# An antibody Fv against a MerR family regulator

A histidine on a short loop stands amid helices bearing acidic, basic and hydrophobic side chains. This is the binding site on a MerR family transcriptional regulator from Verrucomicrobiaceae, possibly a single domain of the protein. All structures and binding effects described here are model predictions, not experimental findings.

Target: MSRSTESLSISPAATGADEIFDLDAAAELSGMHPEMILEFCRAHVVALRHQEDSPQFDNRGIHRLRLIETLRHDRGMSLRSIRFVVELMERLDTAETELRTLRERVR

Starting Fv: VH: QVKLVESGGGVVQPGRSLRLSCEASGFTFSDYPMHWVRQAPGKGLEWVAVILILLGTKYYADSVKGRFTISRDNSKNTVFMQMDSLRAEDTAVYYCHRGPYWDKYANDYWGQGTLVTVSS VL: DIQMTQSPSTLSASVGDRVTITCRASQSIRKYLAWYQQKAGKAPKLLIYKASSLQSGVPSRFSGSGSETDFTLTISSLQPDDVATYYCQQDLIHRRTFGQGTKVEIK

The two are predicted to dock like this:
Amino acid sequence: MSRSTESLSISPAATGADEIFDLDAAAELSGMHPEMILEFCRAHVVALRHQEDSPQFDNRGIHRLRLIETLRHDRGMSLRSIRFVVELMERLDTAETELRTLRERVR
Amino acid sequence: QVKLVESGGGVVQPGRSLRLSCEASGFTFSDYPMHWVRQAPGKGLEWVAVILILLGTKYYADSVKGRFTISRDNSKNTVFMQMDSLRAEDTAVYYCHRGPYWDKYANDYWGQGTLVTVSS
Amino acid sequence: DIQMTQSPSTLSASVGDRVTITCRASQSIRKYLAWYQQKAGKAPKLLIYKASSLQSGVPSRFSGSGSETDFTLTISSLQPDDVATYYCQQDLIHRRTFGQGTKVEIK
Repeated sequence: MSRSTESLSISPAATGADEIFDLDAAAELSGMHPEMILEFCRAHVVALRHQEDSPQFDNRGIHRLRLIETLRHDRGMSLRSIRFVVELMERLDTAETELRTLRERVR
Repeated sequence: QVKLVESGGGVVQPGRSLRLSCEASGFTFSDYPMHWVRQAPGKGLEWVAVILILLGTKYYADSVKGRFTISRDNSKNTVFMQMDSLRAEDTAVYYCHRGPYWDKYANDYWGQGTLVTVSS
Repeated sequence: DIQMTQSPSTLSASVGDRVTITCRASQSIRKYLAWYQQKAGKAPKLLIYKASSLQSGVPSRFSGSGSETDFTLTISSLQPDDVATYYCQQDLIHRRTFGQGTKVEIK
């Protein structure tokens, strides 16, 4: 077998329902002022679906915003610490995806 | 329990400098952009500057750009404004302001203000 | 910069009167408008945020309406305690510019 490294790192996590949220909807769903959401986007903590002129978010983006608010409000974490945790969670998700892909190849 | 306390105001001659401080308590200071707003005697409110939180980006009103510098020290829960090359039109009460950024109501707080008078 | 224009500059009314103050933004700010009350010698106090949301502890005789560029603060029945100067402020972007103010007086 000669599967590319990109093939091994790909993990479809998206749901079948690709609902799109504008900035106002994202603010209502997350409990954040739009300016804070945009600050997270500029800091690359939350990914935009489209260009900054018309910011849009998918379900993954909304879940990320809600996670940030949960960590901040419920656990009292600073935003600096939340950025670090989000980066670690992304690295963990990548590693778990690679492990699952390797296990499938062995079977 | 949120409290903002400004200090550092006073009477100075034109062309001199002052440094304002605003000490915060009762909230997670590092979670909030912080603003300075001023009010000249008998006049309306004028937004002056803001410092953001993730990238430390700063914005200034055109009337003070190049002369005023906003900064913050999260370890001291303090926002500063260095005011250089002061002019008579900079005479005002300077307020430290934290606006609503999270969906908790009652997130708008002002200090008592500190008076800066620029005259001979 | 987004410029905010208030009208009128001064308003004189009797106790019990309905009072209306208007604010126009130089470009769309969607619903991100705040109304502040400032009494002589005091720091400003938030009344209304997001154009129409009443801040906790603010009497229900205060209400806000509008969107995009045209906004209104209404006091349904003016009380002596409402003698103050009122400011609108755009709250869409970090440059939180204010209107020039409306002084409300009792006849």

The prefixes H: and L: mark the binder's heavy and light chains, each numbered sequentially, and unprefixed residues belong to the target. Each trial alters the working design, the best so far, and is compared with it.

## The heavy loops and their light-chain neighbours

Trial 1 puts lysine in place of H:Leu54 in CDR-H2 and histidine in place of L:Asp91 in CDR-L3. The variant underperforms in silico. The leucine lies against Glu39, Phe40 and Ala43, and the aspartate makes a backbone hydrogen bond to His33. The variant cannot be placed reliably, so its contacts are unknown.

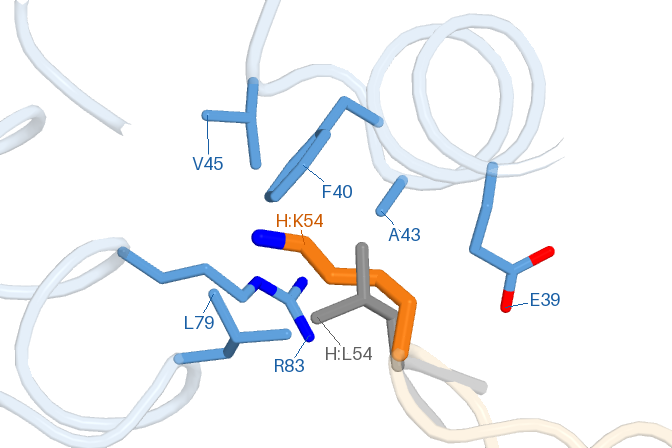
Lysine in place of H:Leu54 near Glu39, Phe40 and Ala43, overlaid on the earlier pose, with the old side chain gray, the new orange and the target blue. Here and below, any dashes link polar atoms that lie close in one sampled model; the text counts only contacts that most of the models share.

With tryptophan in place of H:Leu52 in CDR-H2 and glycine in place of L:Tyr32 in CDR-L1, trial 2 is a poorer predicted binder. Tryptophan extends the leucine's contact with Glu39 to Glu35 and Met36. Glycine, however, gives up the tyrosine's hydrogen bond to Asp24 and its packing on Pro34, and H:Trp102 shifts away from Met32, Met36 and Arg72.

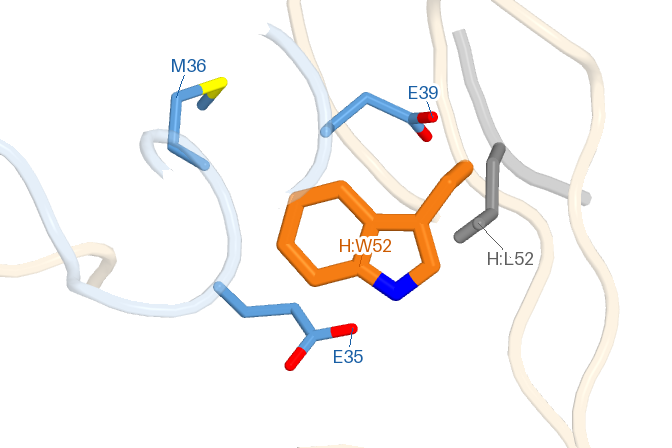
Tryptophan in place of H:Leu52, with Glu35, Met36 and Glu39.

Trial 3 tests lysine in place of H:Trp102 in CDR-H3 and is expected to be a far weaker binder. The tryptophan spans Met32, Met36, Phe40, Arg72 and Leu79, and without it no dependable pose emerges. A slender, charged chain probably cannot substitute for a broad ring on this largely hydrophobic surface.

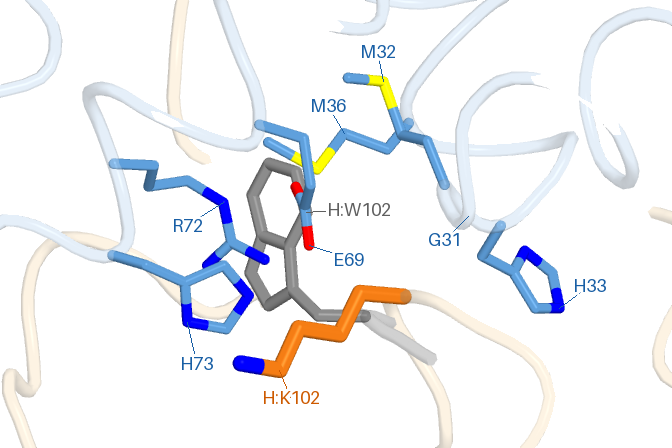
Lysine in place of H:Trp102, with nearby residues including Met32, Met36 and Arg72.

The modelled interface deteriorates in trial 4, with valine in place of H:Tyr32 in CDR-H1 and leucine in place of H:Tyr101 in CDR-H3. The first tyrosine only grazes Arg72, and valine has no lasting contact. The second joins backbones with His33 and covers Met36, whereas leucine merely rests on His33. H:Trp102 also leaves Arg72 and Leu79.

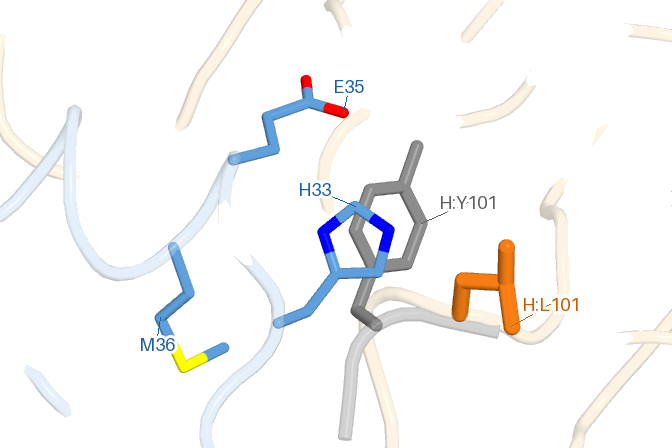
Leucine in place of H:Tyr101, with His33, Glu35 and Met36.

Trial 5 combines aspartate in place of H:Tyr32 with lysine in place of H:Leu54, and is far inferior by the score. Both exchange an uncharged side chain for a charged one, near Arg72 and Phe40 respectively. The pose is too uncertain to interpret.

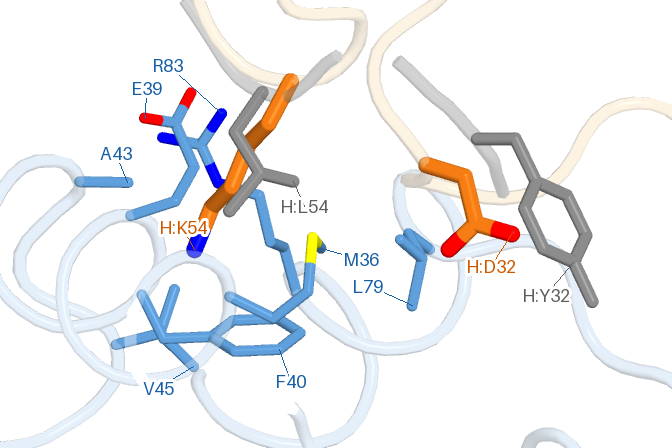
Lysine in place of H:Leu54 and aspartate in place of H:Tyr32, overlaid on the earlier pose near Met36, Phe40 and Leu79.

In trial 6, lysine in place of H:Leu54 accompanies asparagine in place of L:Tyr32. This variant underperforms badly in silico and has no reliable pose. Asparagine lacks the ring that covers Pro34. The lysine recurs in trials 1, 5 and 6, suggesting that charge beside Phe40 is unwelcome, although it is never tested alone.

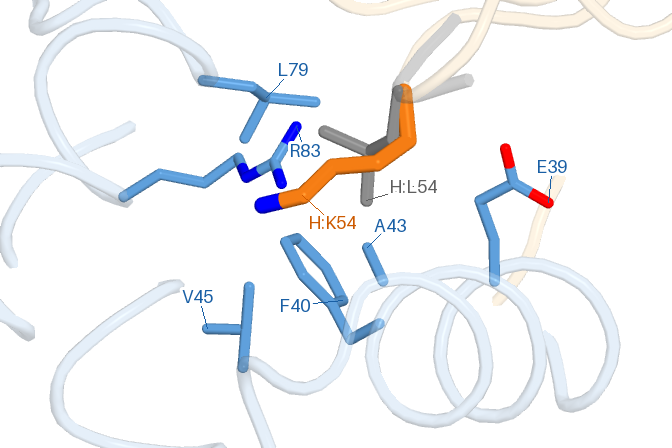
Lysine in place of H:Leu54, overlaid on the earlier pose beside Glu39, Phe40 and Leu79.

## The His33 loop and the helices around it

Trial 7, with tyrosine in place of L:Leu92 in CDR-L3, is a better predicted binder. Leucine only brushes His33, while tyrosine makes a backbone hydrogen bond to it and packs against Pro34. Aromatic rings sit well on proline, which may explain the gain. H:Trp102 also trades packing on Met32 and Arg72 for a backbone hydrogen bond to Arg72. The tyrosine joins the working design.

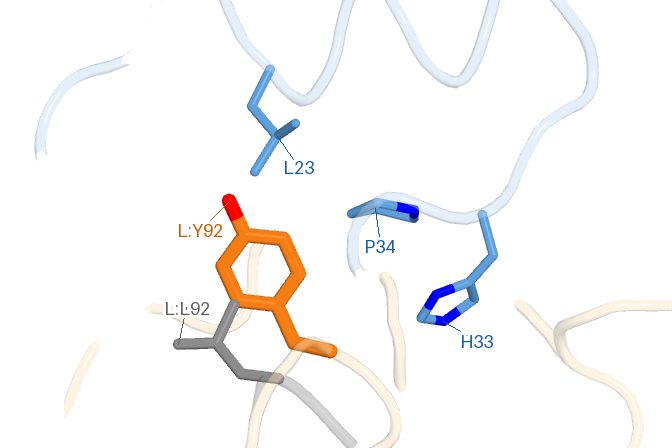
Tyrosine in place of L:Leu92, with Leu23, His33 and Pro34.

Tryptophan in place of H:Asp31 in CDR-H1 and tyrosine in place of H:Leu55 in CDR-H2 leave trial 8 about level by the score. Position 31 exchanges a hydrogen bond to the Leu79 backbone for packing on Arg72. Position 55 keeps Arg42 and Ala43 and reaches Arg83, but loses its backbone bond to Glu39. Gains and losses may cancel, and neither change is kept.

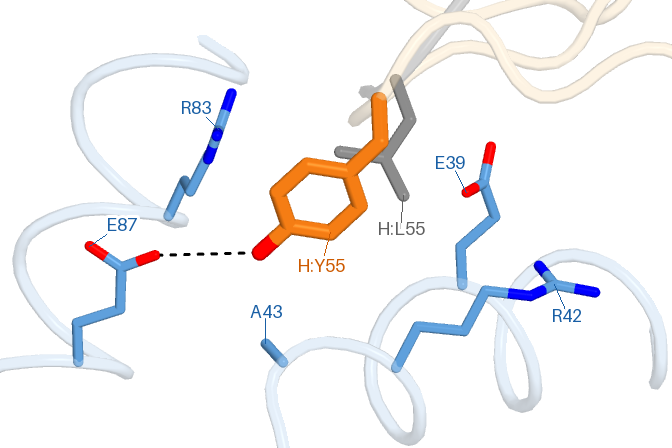
Tyrosine in place of H:Leu55, with Glu39, Arg42, Ala43 and Arg83.

Trial 9 introduces valine in place of H:Ile53 in CDR-H2 and lysine in place of L:Arg30 in CDR-L1, and outperforms the working design in silico. Valine still touches Leu79 but lacks isoleucine's backbone bond to Glu39, and lysine meets Asp24 as arginine does. H:Trp102 gains contact with Leu79, yet these small shifts do not clearly explain the result. Both changes carry forward.

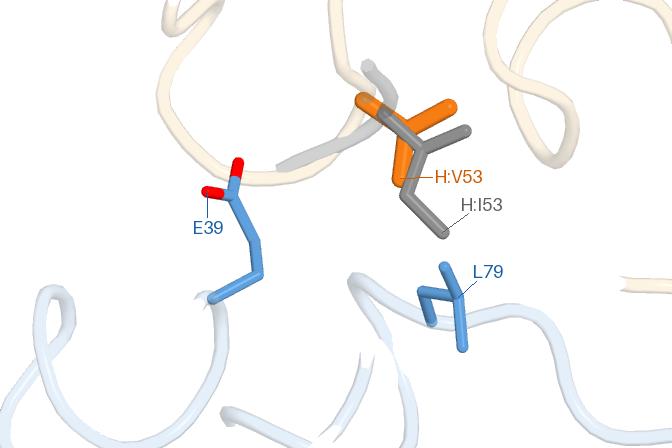
Valine in place of H:Ile53, with Glu39 and Leu79.

With threonine in place of H:Leu52 and leucine in place of L:Tyr32, the modelled interface deteriorates sharply in trial 10. Threonine hydrogen-bonds to Glu39 but loses Glu35. Leucine still covers His33 and Pro34 but has no hydroxyl to offer Asp24. The salt bridge from L:Lys31 to Glu28 and CDR-L3 contacts with Glu35 also vanish, suggesting a wider loosening of the light chain.

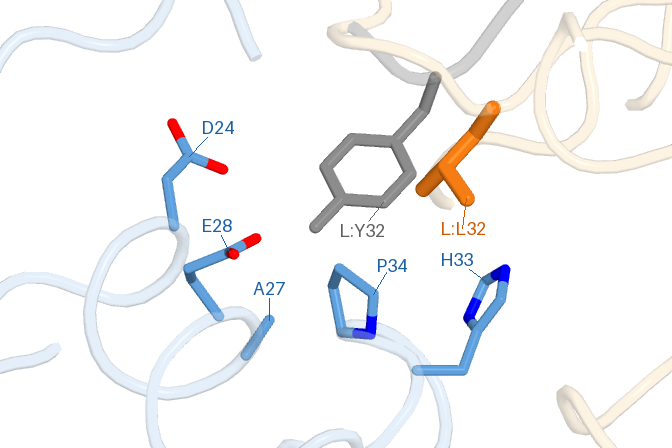
Leucine in place of L:Tyr32, with Asp24, His33 and Pro34.

## The Arg72 edge and the Glu39 helix

Trial 11 has glutamate in place of H:Asp103 and aspartate in place of H:Tyr105, both in CDR-H3. It is expected to be a stronger binder. Neither old residue holds a stable contact in the working design. Now the glutamate packs on Gly31 and joins backbones with it, while the aspartate forms a salt bridge with Arg72. Either or both could account for the gain, and both are retained.

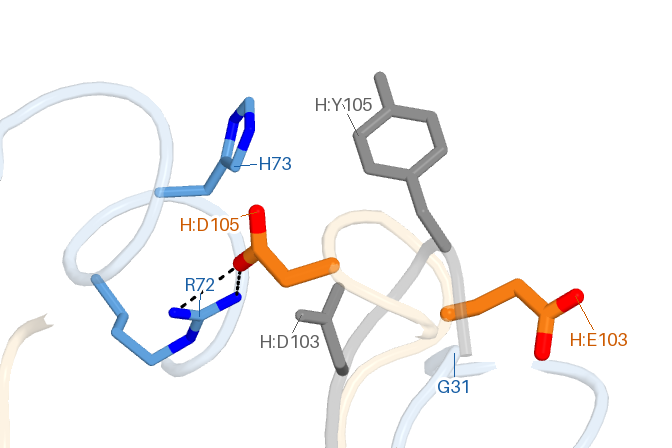
Glutamate in place of H:Asp103 and aspartate in place of H:Tyr105 near Gly31 and Arg72, with the old binder overlaid on the new pose.

Aspartate in place of H:Leu52 and phenylalanine in place of H:Leu54 make trial 12 inferior by the score. Phenylalanine extends the leucine's contacts with Phe40 and Leu79 to Glu39, Ala43 and Arg83. Aspartate loses Glu35 and pairs with Arg42, but sits close to the negative Glu39. That repulsion may outweigh the added contacts.

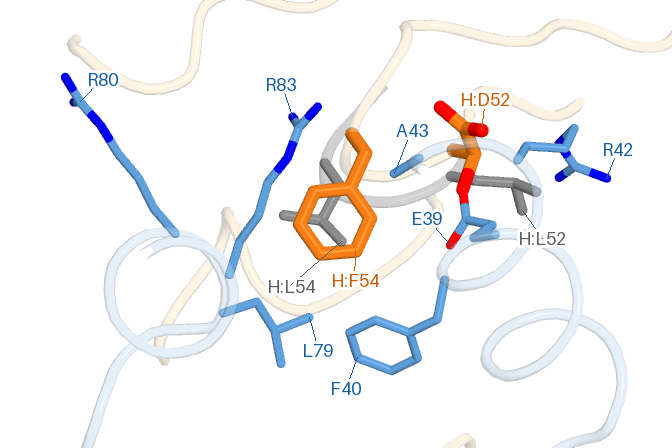
Phenylalanine in place of H:Leu54 and aspartate in place of H:Leu52, with Glu39, Phe40, Arg42 and Leu79.

Trial 13, carrying threonine in place of H:Ser30 in CDR-H1 and aspartate in place of H:Tyr101, is a poorer predicted binder. Position 30 loses only a glancing contact with Leu79. Aspartate abandons His33 and Met36 for a salt bridge with Arg72, while H:Asp31 loses its own bridge to that arginine. One ion pair thus seems to replace another at the cost of packing.

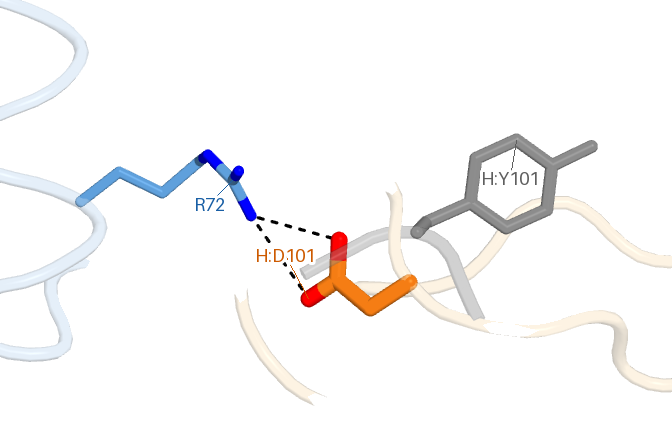
Aspartate in place of H:Tyr101 beside Arg72, with the old binder overlaid on the new pose.

## From Asp24 across to His73

Valine in place of L:Tyr32 is the sole change in trial 14, which underperforms in silico. The tyrosine's hydrogen bond to Asp24 and packing on Asp24 and Pro34 give way to a faint contact with His33. Glycine, asparagine, leucine and valine all lack a long aromatic side chain tipped by a hydroxyl, which this position appears to need.

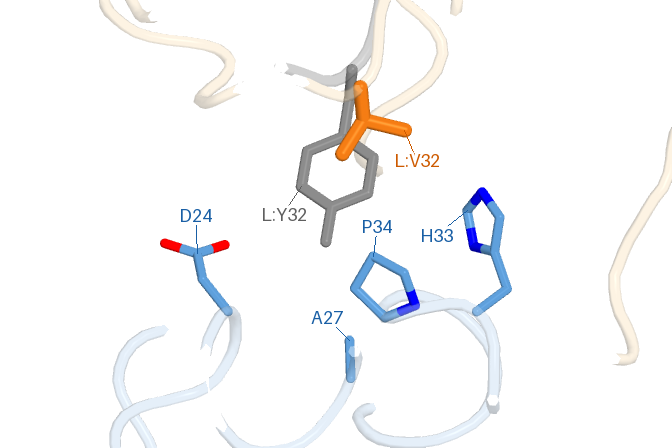
Valine in place of L:Tyr32, with Asp24, His33 and Pro34.

Trial 15 puts arginine in place of both H:Tyr101 and, in CDR-L2, L:Lys50. A far weaker binder is expected. The first arginine leaves His33 and Met36 and approaches the like-charged Arg72. The second fails to keep lysine's salt bridge with Glu28, despite carrying the same charge. Both probably cost something.

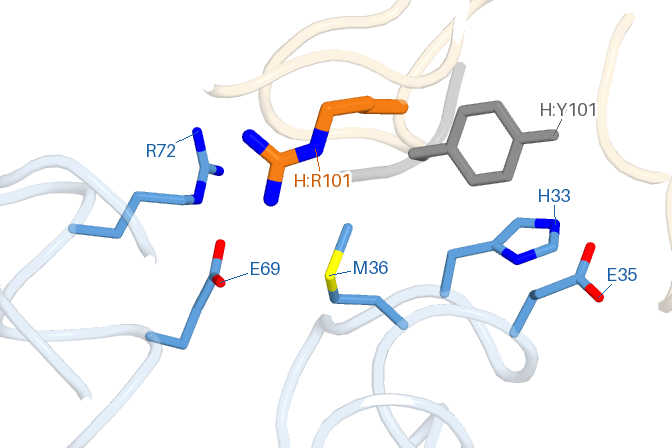
Arginine in place of H:Tyr101, with His33, Met36 and Arg72.

The modelled interface deteriorates with isoleucine in place of H:Lys104 in CDR-H3, the change in trial 16. Both side chains pack on His73, so the local contacts offer no explanation. The cost may be indirect, since H:Asp31 loses Arg72 and H:Pro33 loses Met36.

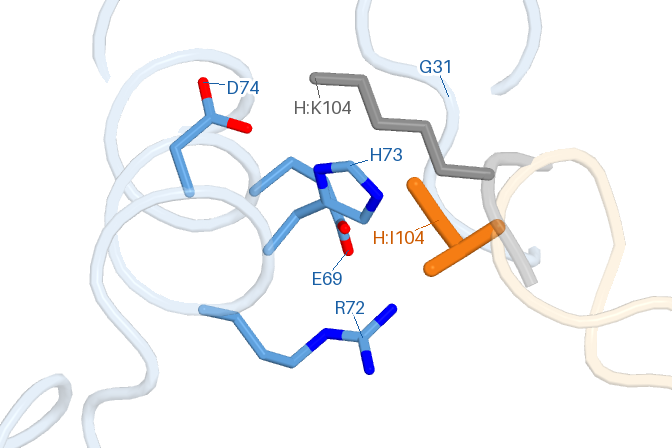
Isoleucine in place of H:Lys104, with Arg72, His73 and Asp74.

Trial 17 uses isoleucine in place of both H:Leu54 and L:Tyr92, and is inferior by the score. Position 54 keeps Phe40 and Leu79 and adds Met36, Glu39 and Arg83. Position 92 loses its backbone bond to His33 and its packing on Leu23, and only skims Pro34. Trial 7 makes the missing tyrosine the likelier cause.

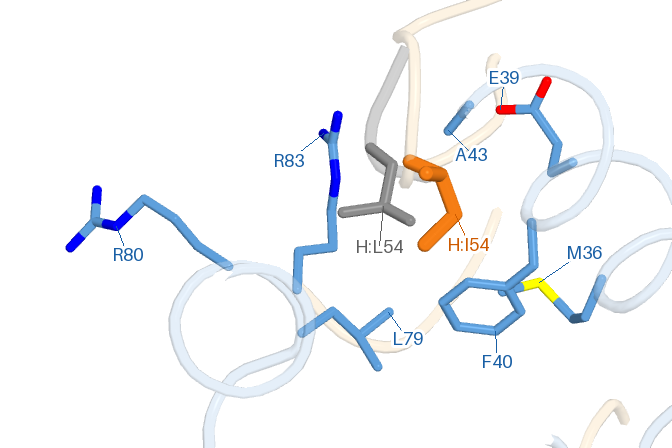
Isoleucine in place of H:Leu54, with Met36, Glu39, Phe40, Leu79 and Arg83.

With phenylalanine in place of L:Asp91, trial 18 is a poorer predicted binder. The backbone bond to His33 survives and the ring adds packing there, so local contacts do not account for the outcome. Farther away, H:Asp31 parts from Arg72 and H:Pro33 from Met36, perhaps because the added bulk shifts the Fv.

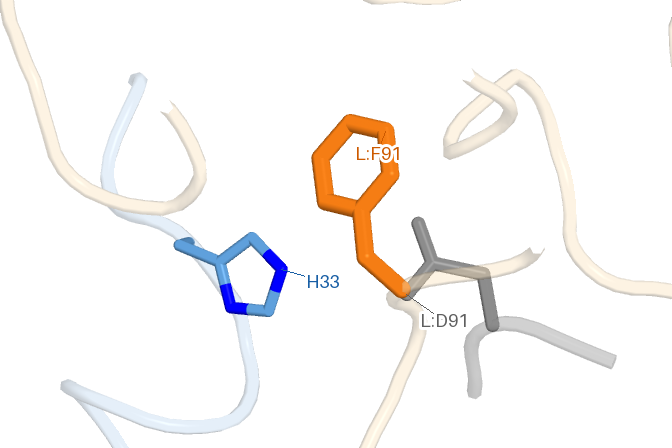
Phenylalanine in place of L:Asp91, beside His33.

## The complete interface

The best design is that of trial 11, which carries H:Val53, H:Glu103, H:Asp105, L:Lys30 and L:Tyr92. It is far superior to the start by the score, and its interface is predicted with confidence.

Final Fv: VH: QVKLVESGGGVVQPGRSLRLSCEASGFTFSDYPMHWVRQAPGKGLEWVAVILVLLGTKYYADSVKGRFTISRDNSKNTVFMQMDSLRAEDTAVYYCHRGPYWEKDANDYWGQGTLVTVSS VL: DIQMTQSPSTLSASVGDRVTITCRASQSIKKYLAWYQQKAGKAPKLLIYKASSLQSGVPSRFSGSGSETDFTLTISSLQPDDVATYYCQQDYIHRRTFGQGTKVEIK

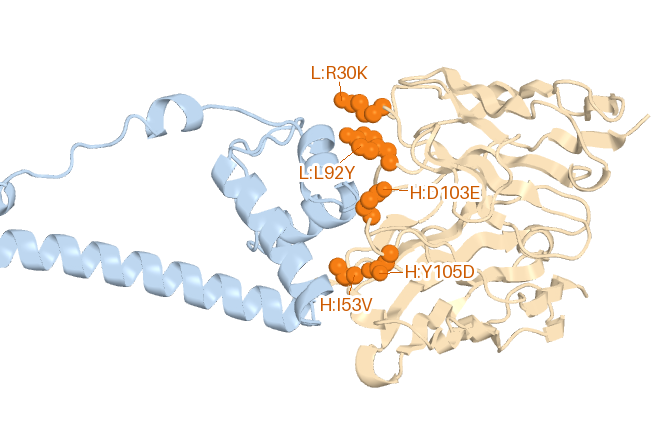
The final complex, with the target pale blue, the binder pale orange and side chains that differ from the start as orange spheres.

The predictions favor an aromatic core. H:Trp102 covers the hydrophobic patch of Met32, Met36, Phe40 and Leu79, while L:Tyr32 and L:Tyr92 flank Pro34, bonding to Asp24 and His33 respectively. Less directly, the paired trials support H:Tyr101 against His33 and Met36, and leucines at H:52 and H:54 along the Glu39 helix.

Around this core, the favored design matches charges: H:Asp31 and H:Asp105 meet Arg72, L:Lys31 and L:Lys50 meet Glu28, and L:Arg96 meets Glu35. It also keeps H:Lys104 and L:Asp91, whose hydrophobic replacements underperform in silico.

The predictions argue against lysine on the hydrophobic patch, like charges beside Glu39 or Arg72, and smaller side chains in place of the interface tyrosines. An added contact appears useful only when the existing ones survive it.